# Tuning a nanobody against a stress-response A/B barrel protein

The starting design is a nanobody that sits across two helical stretches of its target, a stress-response A/B barrel domain-containing protein from an unclassified member of the Parcubacteria group. All structures and binding effects here are computer predictions, not measurements.

Target sequence: MIIHVALFKWRSEAAPATIEKLINDIRGLKNKIPQIVDIYVGENFSKWAKEYTHAVVVTTRSREDLDAYRAHSDHKPIADLCDSLEADSIGFDFES

Starting nanobody: EVQLVESGGGLVQAGGSLRLSCVASGILVSEHTLAWYRQPPGNERDWVATIVDSLTLYADSVKGRFTVSRDNAKNTLYLQMNSLEPEDTATYYCWDYDSFIWGQGTLVTVSS

Co-folded model of the target and the binder:
Amino acid sequence: MIIHVALFKWRSEAAPATIEKLINDIRGLKNKIPQIVDIYVGENFSKWAKEYTHAVVVTTRSREDLDAYRAHSDHKPIADLCDSLEADSIGFDFES
Amino acid sequence: EVQLVESGGGLVQAGGSLRLSCVASGILVSEHTLAWYRQPPGNERDWVATIVDSLTLYADSVKGRFTVSRDNAKNTLYLQMNSLEPEDTATYYCWDYDSFIWGQGTLVTVSS
């Protein structure tokens, strides 16, 4: 199982309602991209996340499926929106 | 059924302007996150502009030249393109983030 993790710190110009809408759109990828086994998206409640407020976790069966997820036509617009609204992000992929 | 229909494309000389329209049905443009993308000949689709709530976002290559807006009464998304350059030549698509629907595209050709 491949575990893809992204942590986000948002730009101050991105209102909370805007981020909530983006988070809902990310969840919608589950229904569009067959290579996704599971997707989890949420707001941090821990005190150890520094300034990162949200996480996206995507699981796939293989590295090839993760590559297909990243290349998917429905993923690109979501990635572009994240890139335009983020102040910083951390990506972390591992096998479990 | 959700549909997005682009129009307003055509041939224009460099330095000129065009206004693209994307008429939506099956959704309300006032409630959705919407974007313009473009696909230059032989290339992938590139992000151009997004409107989300009251925030408008632009790719660096179009900042100051393009303006995205919407008319809620007409249920229409607009892209005003000014100071057009030959590298703006592409098929322009509108995209709805909430329904994951693309329009069919409108061709813009900018001649030098």
């Amino acid at each position: 199982m491949i575990i893809h993790v992204a942590l986000f710190k948002w730009r101050s110009e991105a209102a909370p309602a805007t981020i909530e809408k983006l988070i809902n759109d990310i969840r919608g990828l589950k229904n569009k991209i067959p290579q996704i086994v599971d997707i989890y998206v949420g707001e941090n409640f821990s005190k150890w996340a520094k300034e990162y407020t949200h996480a996206v976790v995507v699981t796939t069966r293989s590295r090839e499926d993760l590559d297909a997820y990243r290349a998917h036509s429905d993923h690109k617009p979501i990635a572009d929106l994240c890139d335009s609204l983020e102040a910083d992000s951390i990506g972390f992929d591992f096998e479990s | 059924e959700v549909q997005l229909v682009e129009s307003g494309g055509g041939l224009v000389q460099a330095g000129g302007s065009l206004r693209l329209s994307c008429v939506a049905s099956g959704i309300l443009v006032s409630e959705h996150t919407l974007a313009w993308y473009r696909q230059p000949p032989g290339n992938e689709r590139d992000w151009v502009a997004t409107i989300v709530d009251s925030l408008t976002l632009y790719a660096d290559s179009v900042k100051g030249r393009f303006t995205v807006s919407r008319d809620n009464a007409k249920n229409t998304l607009y892209l005003q393109m000014n100071s057009l350059e030959p590298e703006d030549t592409a098929t322009y698509y509108c995209w709805d983030y909430d329904s994951f629907i693309w329009g069919q595209g409108t061709l813009v050709t900018v001649s030098s």

Residues are numbered sequentially along each chain, without an antibody numbering scheme.

In the nanobody's CDR3 loop, Tyr97 lies against target Pro77, Ile78 and Leu81, Asp98 forms a salt bridge with target Lys21, and Phe100 covers a patch including target Ile78. From CDR2, Asp53 hydrogen-bonds to target Thr18 and Leu57 meets target Leu85. Framework residues Tyr37 and Trp47 rest on target Asp80.

Each trial applies script-chosen changes to the working design, the best nanobody so far, and is compared with it.

## Trial 1: Thr33Ile and Leu57Phe

Thr33Ile with Leu57Phe is superior by the score. In CDR1, Thr33 only grazes target Lys21 and Leu81, whereas isoleucine settles against Leu81. Phe57 keeps the contact with target Leu85 and extends to Arg11 and Ser84. Nanobody Tyr97 also gains a hydrogen bond to target Asp25. Better cover for the two target leucines plausibly helps, though neither change is isolated. Both enter the working design.

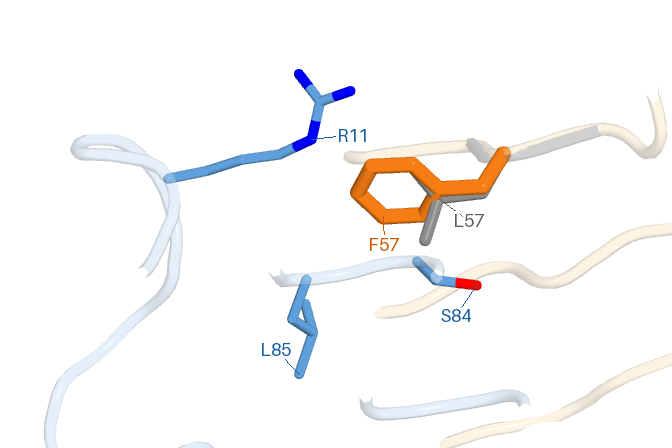
Leu57Phe beside target Arg11, Ser84 and Leu85, with the old binder laid onto the new pose, the old side chain gray, the new one orange and target residues blue. In every panel, a dashed line is a polar contact in that particular model; the text follows the consensus of the predictions, so the two can differ.

## Trial 2: Leu55Tyr, Tyr97Thr and Asp98His

Leu55Tyr, Tyr97Thr and Asp98His give a far inferior design, with no reliable predicted pose. In the working design, Leu55 touches target Glu13, Asp98 pairs with target Lys21, and Tyr97 spans both helical stretches through target Lys21, Asp25, Ile78 and Leu81. Threonine is probably too short for that span.

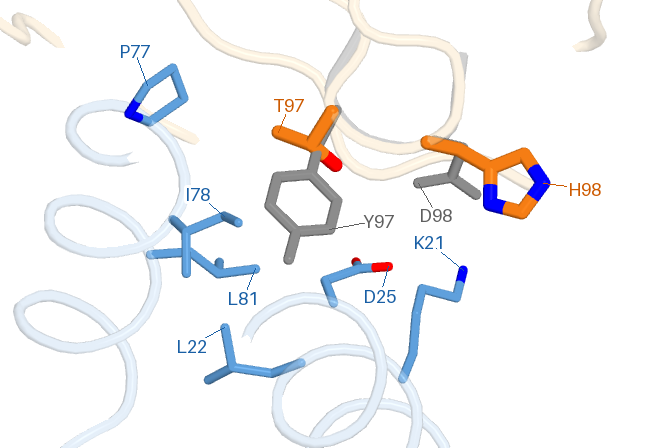
Tyr97Thr and Asp98His laid onto the earlier pose, near target Lys21, Asp25 and Ile78.

## Trial 3: Ile33Trp and Leu55His

By the score, Ile33Trp with Leu55His is far inferior. Trp33 reaches beyond target Leu81 to Thr18, Lys21 and Leu22, but nanobody Tyr97 loses its hydrogen bond to target Asp25. His55 gives up target Glu13 and finds no lasting partner. The bulky indole may add contacts at the cost of displacing better ones.

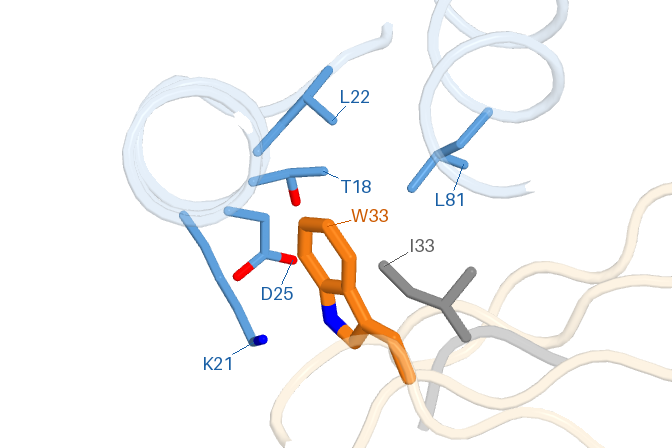
Ile33Trp among target Thr18, Lys21, Leu22 and Leu81.

## Trial 4: Asp53Leu and Phe57Gln

Asp53Leu and Phe57Gln leave the score about level and are not kept. Either residue at nanobody position 53 only skims target Ala15 and Thr18. Gln57 retains target Ser84 but loses Arg11 and Leu85, while nanobody Thr50 gains a hydrogen bond to that serine, which may offset the loss.

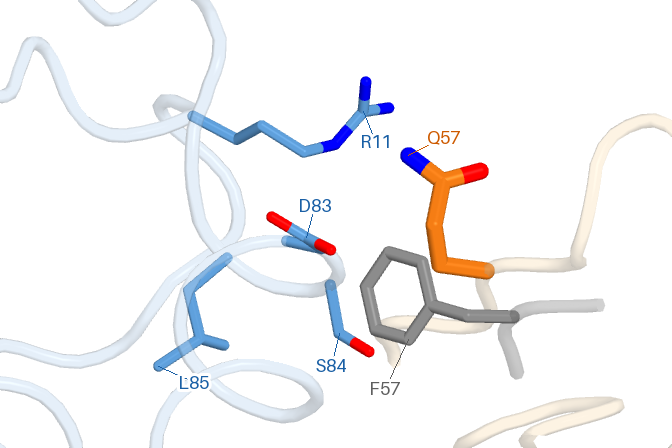
Phe57Gln beside target Arg11, Ser84 and Leu85.

## Trial 5: Tyr97Asp and Phe100Leu

The variant carrying Tyr97Asp and Phe100Leu is far inferior and cannot be placed on the target with confidence. It removes two aromatic rings from target Ile78. In the old pose, Asp97 would also bring a negative charge near target Asp25, so repulsion may contribute.

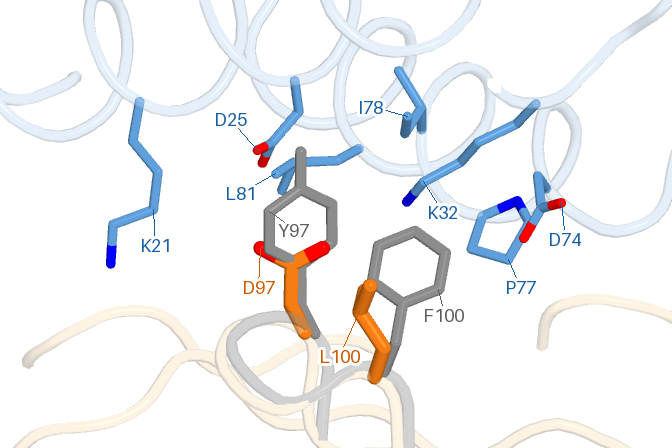
Tyr97Asp and Phe100Leu laid onto the earlier pose, near target Asp25, Asp74 and Ile78.

## Trial 6: Thr50Leu, Phe57Leu and Phe100Met

Together, Thr50Leu, Phe57Leu and Phe100Met are inferior by the score. Leu50 meets target Leu81 more fully than threonine does. However, Leu57 falls short of target Leu85, and Met100 trades target Ile78 for glancing contacts nearby. Losing two rings appears to outweigh the gain.

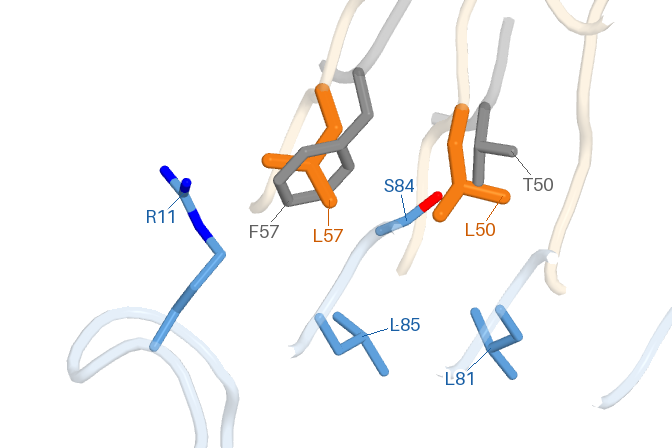
Phe57Leu and Thr50Leu with target Arg11, Leu81, Ser84 and Leu85.

## Trial 7: Leu55Tyr, Phe57His and Tyr97Arg

Leu55Tyr, Phe57His and Tyr97Arg prove far inferior, leaving no trustworthy pose to inspect. Arginine could in principle pair with target Asp25, but it may be a poor substitute for tyrosine's ring against target Ile78 and Leu81. The two CDR2 changes could also play a part.

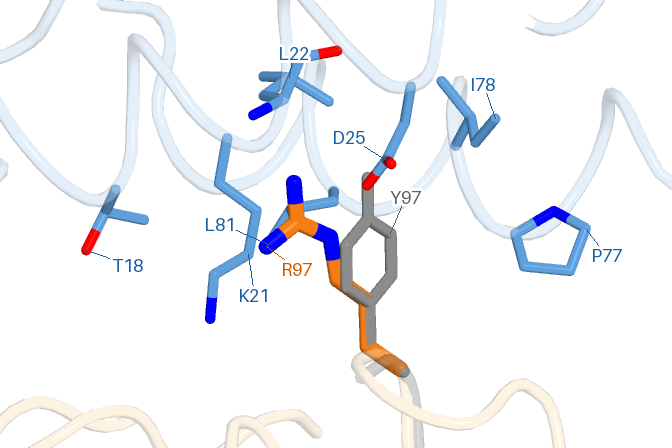
Tyr97Arg laid onto the earlier pose, near target Lys21, Asp25, Ile78 and Leu81.

## Trial 8: Thr50Leu, Leu55His and Phe57Ser

With Thr50Leu, Leu55His and Phe57Ser, the design is inferior. Leu50 leans on target Leu81, and His55 moves from target Glu13 to Arg11. Both His55 and Ser57 hydrogen-bond to target Ser84, the former through its backbone. Such bonds compete with water and may not repay the lost cover on target Leu85.

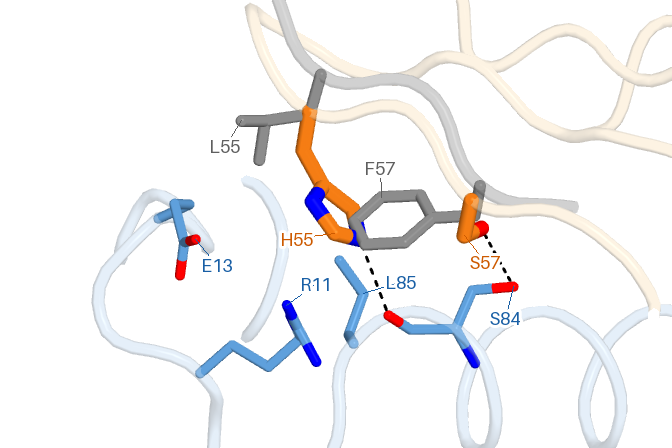
Phe57Ser and Leu55His with target Arg11, Glu13, Ser84 and Leu85.

## Trial 9: Leu55Arg and Tyr97Lys

Leu55Arg plus Tyr97Lys is far inferior by the score, and its placement is uncertain. The original residues touch target Glu13 and Asp25 respectively, so positive charges look complementary. Yet target Arg11 and Lys21 are also close, and lysine probably cannot reproduce the broad contact of a ring.

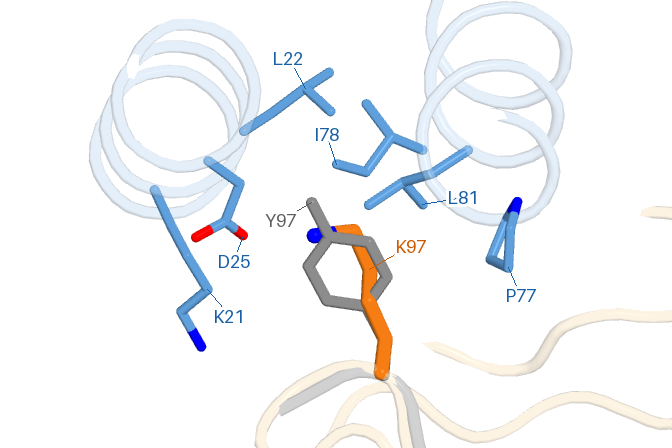
Tyr97Lys laid onto the earlier pose, near target Lys21, Asp25 and Leu81.

## Trial 10: Leu55Pro and Tyr97Phe

Leu55Pro and Tyr97Phe come out far inferior, again without a dependable pose. Phenylalanine keeps the ring but lacks the hydroxyl that bonds to target Asp25. Proline may also distort CDR2, so the loss cannot be pinned on the hydroxyl alone.

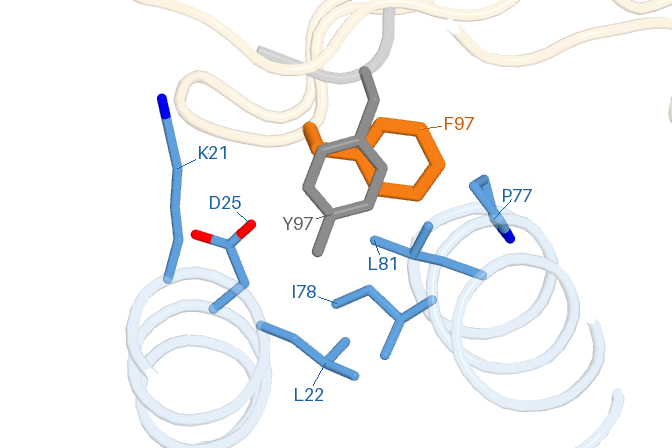
Tyr97Phe with target Lys21, Asp25, Ile78 and Leu81.

## Trial 11: Ile33Asp and Asp98Tyr

Combining Ile33Asp and Asp98Tyr yields an inferior design. Target Lys21 exchanges its salt bridge to nanobody Asp98 for bridges to Asp33 and Asp53 and a hydrogen bond to Tyr98. Meanwhile, position 33 leaves target Leu81, and nanobody Tyr97 loses target Asp25. Extra charge pairing seems a poor trade for those contacts.

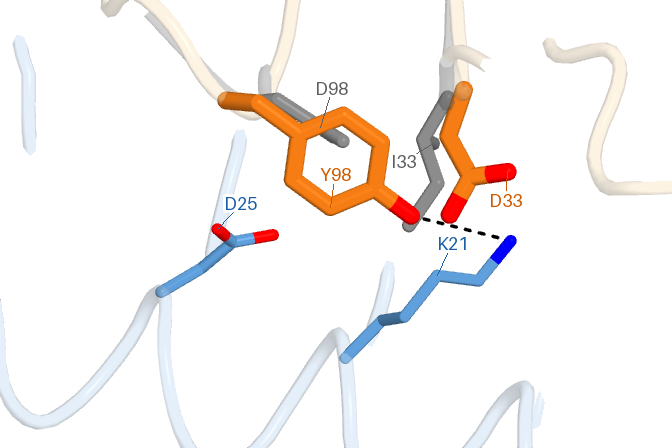
Asp98Tyr and Ile33Asp near target Lys21 and Asp25, with the old binder laid onto the new pose.

## Trial 12: Ser99Asn and Phe100Trp

By the score, Ser99Asn with Phe100Trp is superior. Where Phe100 rests on target Ile78 alone, Trp100 also covers Asp74 and Pro77. Nanobody position 99 has no persistent target contact before or after, so the larger ring is the likelier cause, though it is not tested alone. The gain comes despite nanobody Asp98 losing its salt bridge to target Lys21. Both changes carry forward.

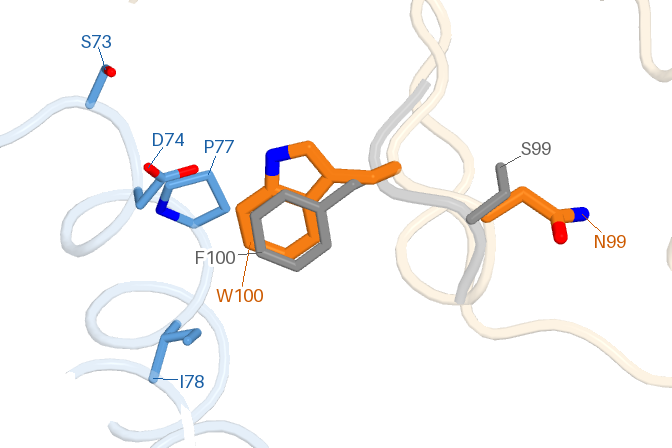
Phe100Trp and Ser99Asn with target Asp74, Pro77 and Ile78.

## Trial 13: Leu55Phe and Phe57Tyr

Leu55Phe and Phe57Tyr make the nanobody inferior to the new working design. Both positions keep their target partners: Glu13 for 55, and Arg11, Ser84 and Leu85 for 57. Nanobody Asp98 slips off target Lys21, but otherwise the contacts do little to explain the result.

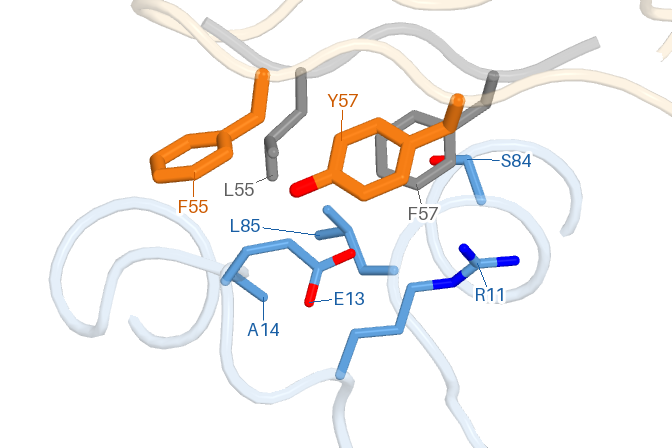
Phe57Tyr and Leu55Phe with target Arg11, Glu13, Ser84 and Leu85.

## Trial 14: Thr56Ile, Phe57His and Asp98Asn

The combination of Thr56Ile, Phe57His and Asp98Asn is superior by the score. Of phenylalanine's target partners, His57 keeps only Ser84, and nanobody Thr50 gains a hydrogen bond to that serine, as it does alongside Gln57. Asn98 still touches target Lys21 and may ease repulsion from nearby target Asp25. Nanobody position 56 has no stable target contact either way, so any effect there is probably indirect. All three changes join the working design, their separate contributions unknown.

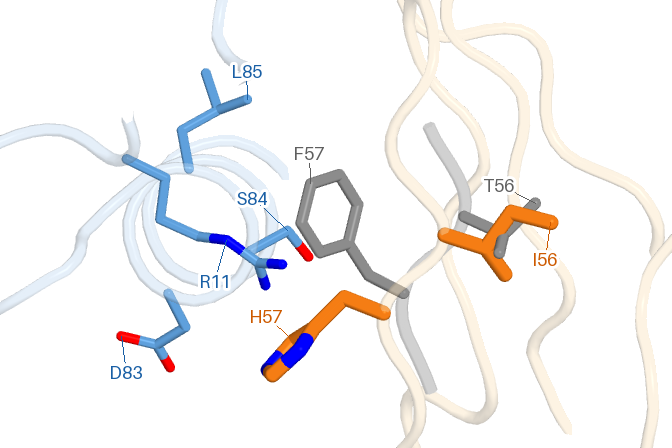
Phe57His and Thr56Ile with target Arg11, Ser84 and Leu85.

## Trial 15: Ile33Val and Trp95Thr

Ile33Val with Trp95Thr is far inferior, and no convincing pose emerges. In the working design, Ile33 touches target Thr18 and Leu81, and Trp95 lies against target Pro77. Shrinking both likely strips away nonpolar contact, and losing the tryptophan may also unsettle CDR3.

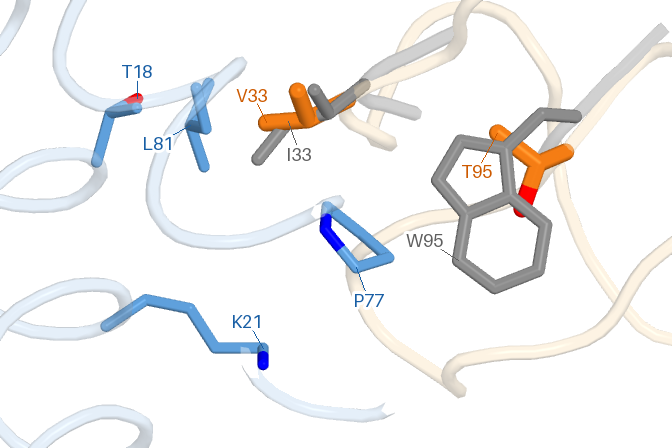
Ile33Val and Trp95Thr with target Thr18, Pro77 and Leu81.

## Trial 16: Val52Arg and Leu55Trp

Val52Arg and Leu55Trp produce a design that is far inferior by the score. Arg52 hydrogen-bonds to target Thr18, which valine only brushes, and Trp55 extends from target Arg11 and Glu13 to Ser84 and Leu85. But nanobody Tyr97 no longer sits snugly against target Asp25. Added bulk in CDR2 may shift the fit elsewhere.

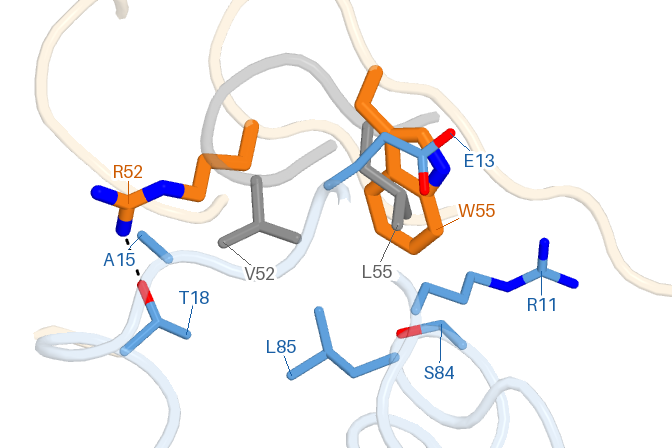
Leu55Trp and Val52Arg with target Arg11, Glu13, Thr18 and Leu85.

## The final design

The best design is the one from trial 14, far superior to the start by the score and with a confidently predicted interface. Its net changes are Thr33Ile, Thr56Ile, Leu57His, Asp98Asn, Ser99Asn and Phe100Trp.

Final nanobody: EVQLVESGGGLVQAGGSLRLSCVASGILVSEHILAWYRQPPGNERDWVATIVDSLIHYADSVKGRFTVSRDNAKNTLYLQMNSLEPEDTATYYCWDYNNWIWGQGTLVTVSS

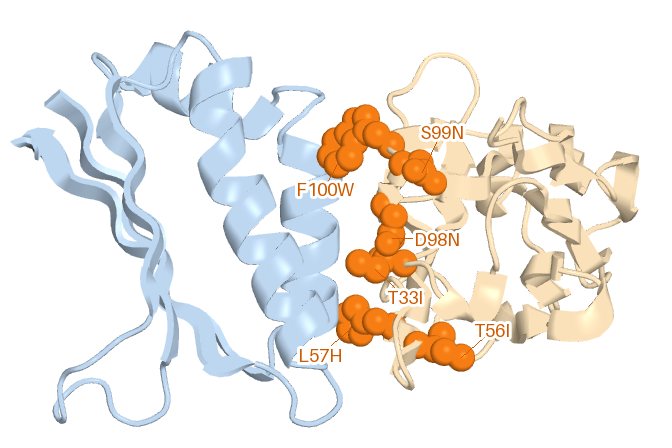
The whole final complex, with the target pale blue, the nanobody pale orange and side chains that differ from the start as orange spheres.

## What this target wants from a binder

The predictions favor nonpolar cover over target Pro77, Ile78 and Leu81, supplied by large rings at nanobody positions 95 and 100 and a medium-sized isoleucine at 33. Nanobody Tyr97 links that patch to target Lys21 and Asp25 with its ring and hydroxyl. Every variant replacing it is far inferior, although each carries other changes too. Framework Tyr37 and Trp47 support the interface at target Asp80.

At the edge, the predictions favor keeping nanobody Leu55 beside target Arg11 and Glu13, and Thr50 available to bond with target Ser84. Nanobody position 57 is more tolerant, with phenylalanine and histidine each appearing in a superior design. A neutral asparagine serves at 98, so a salt bridge to target Lys21 appears dispensable.

The predictions disfavor charged residues in place of nanobody Ile33 or Tyr97, smaller side chains in place of the CDR3 rings, and extra bulk at 33, 52 or 55. Added contacts are not expected to strengthen binding when they loosen Tyr97's hold on target Asp25.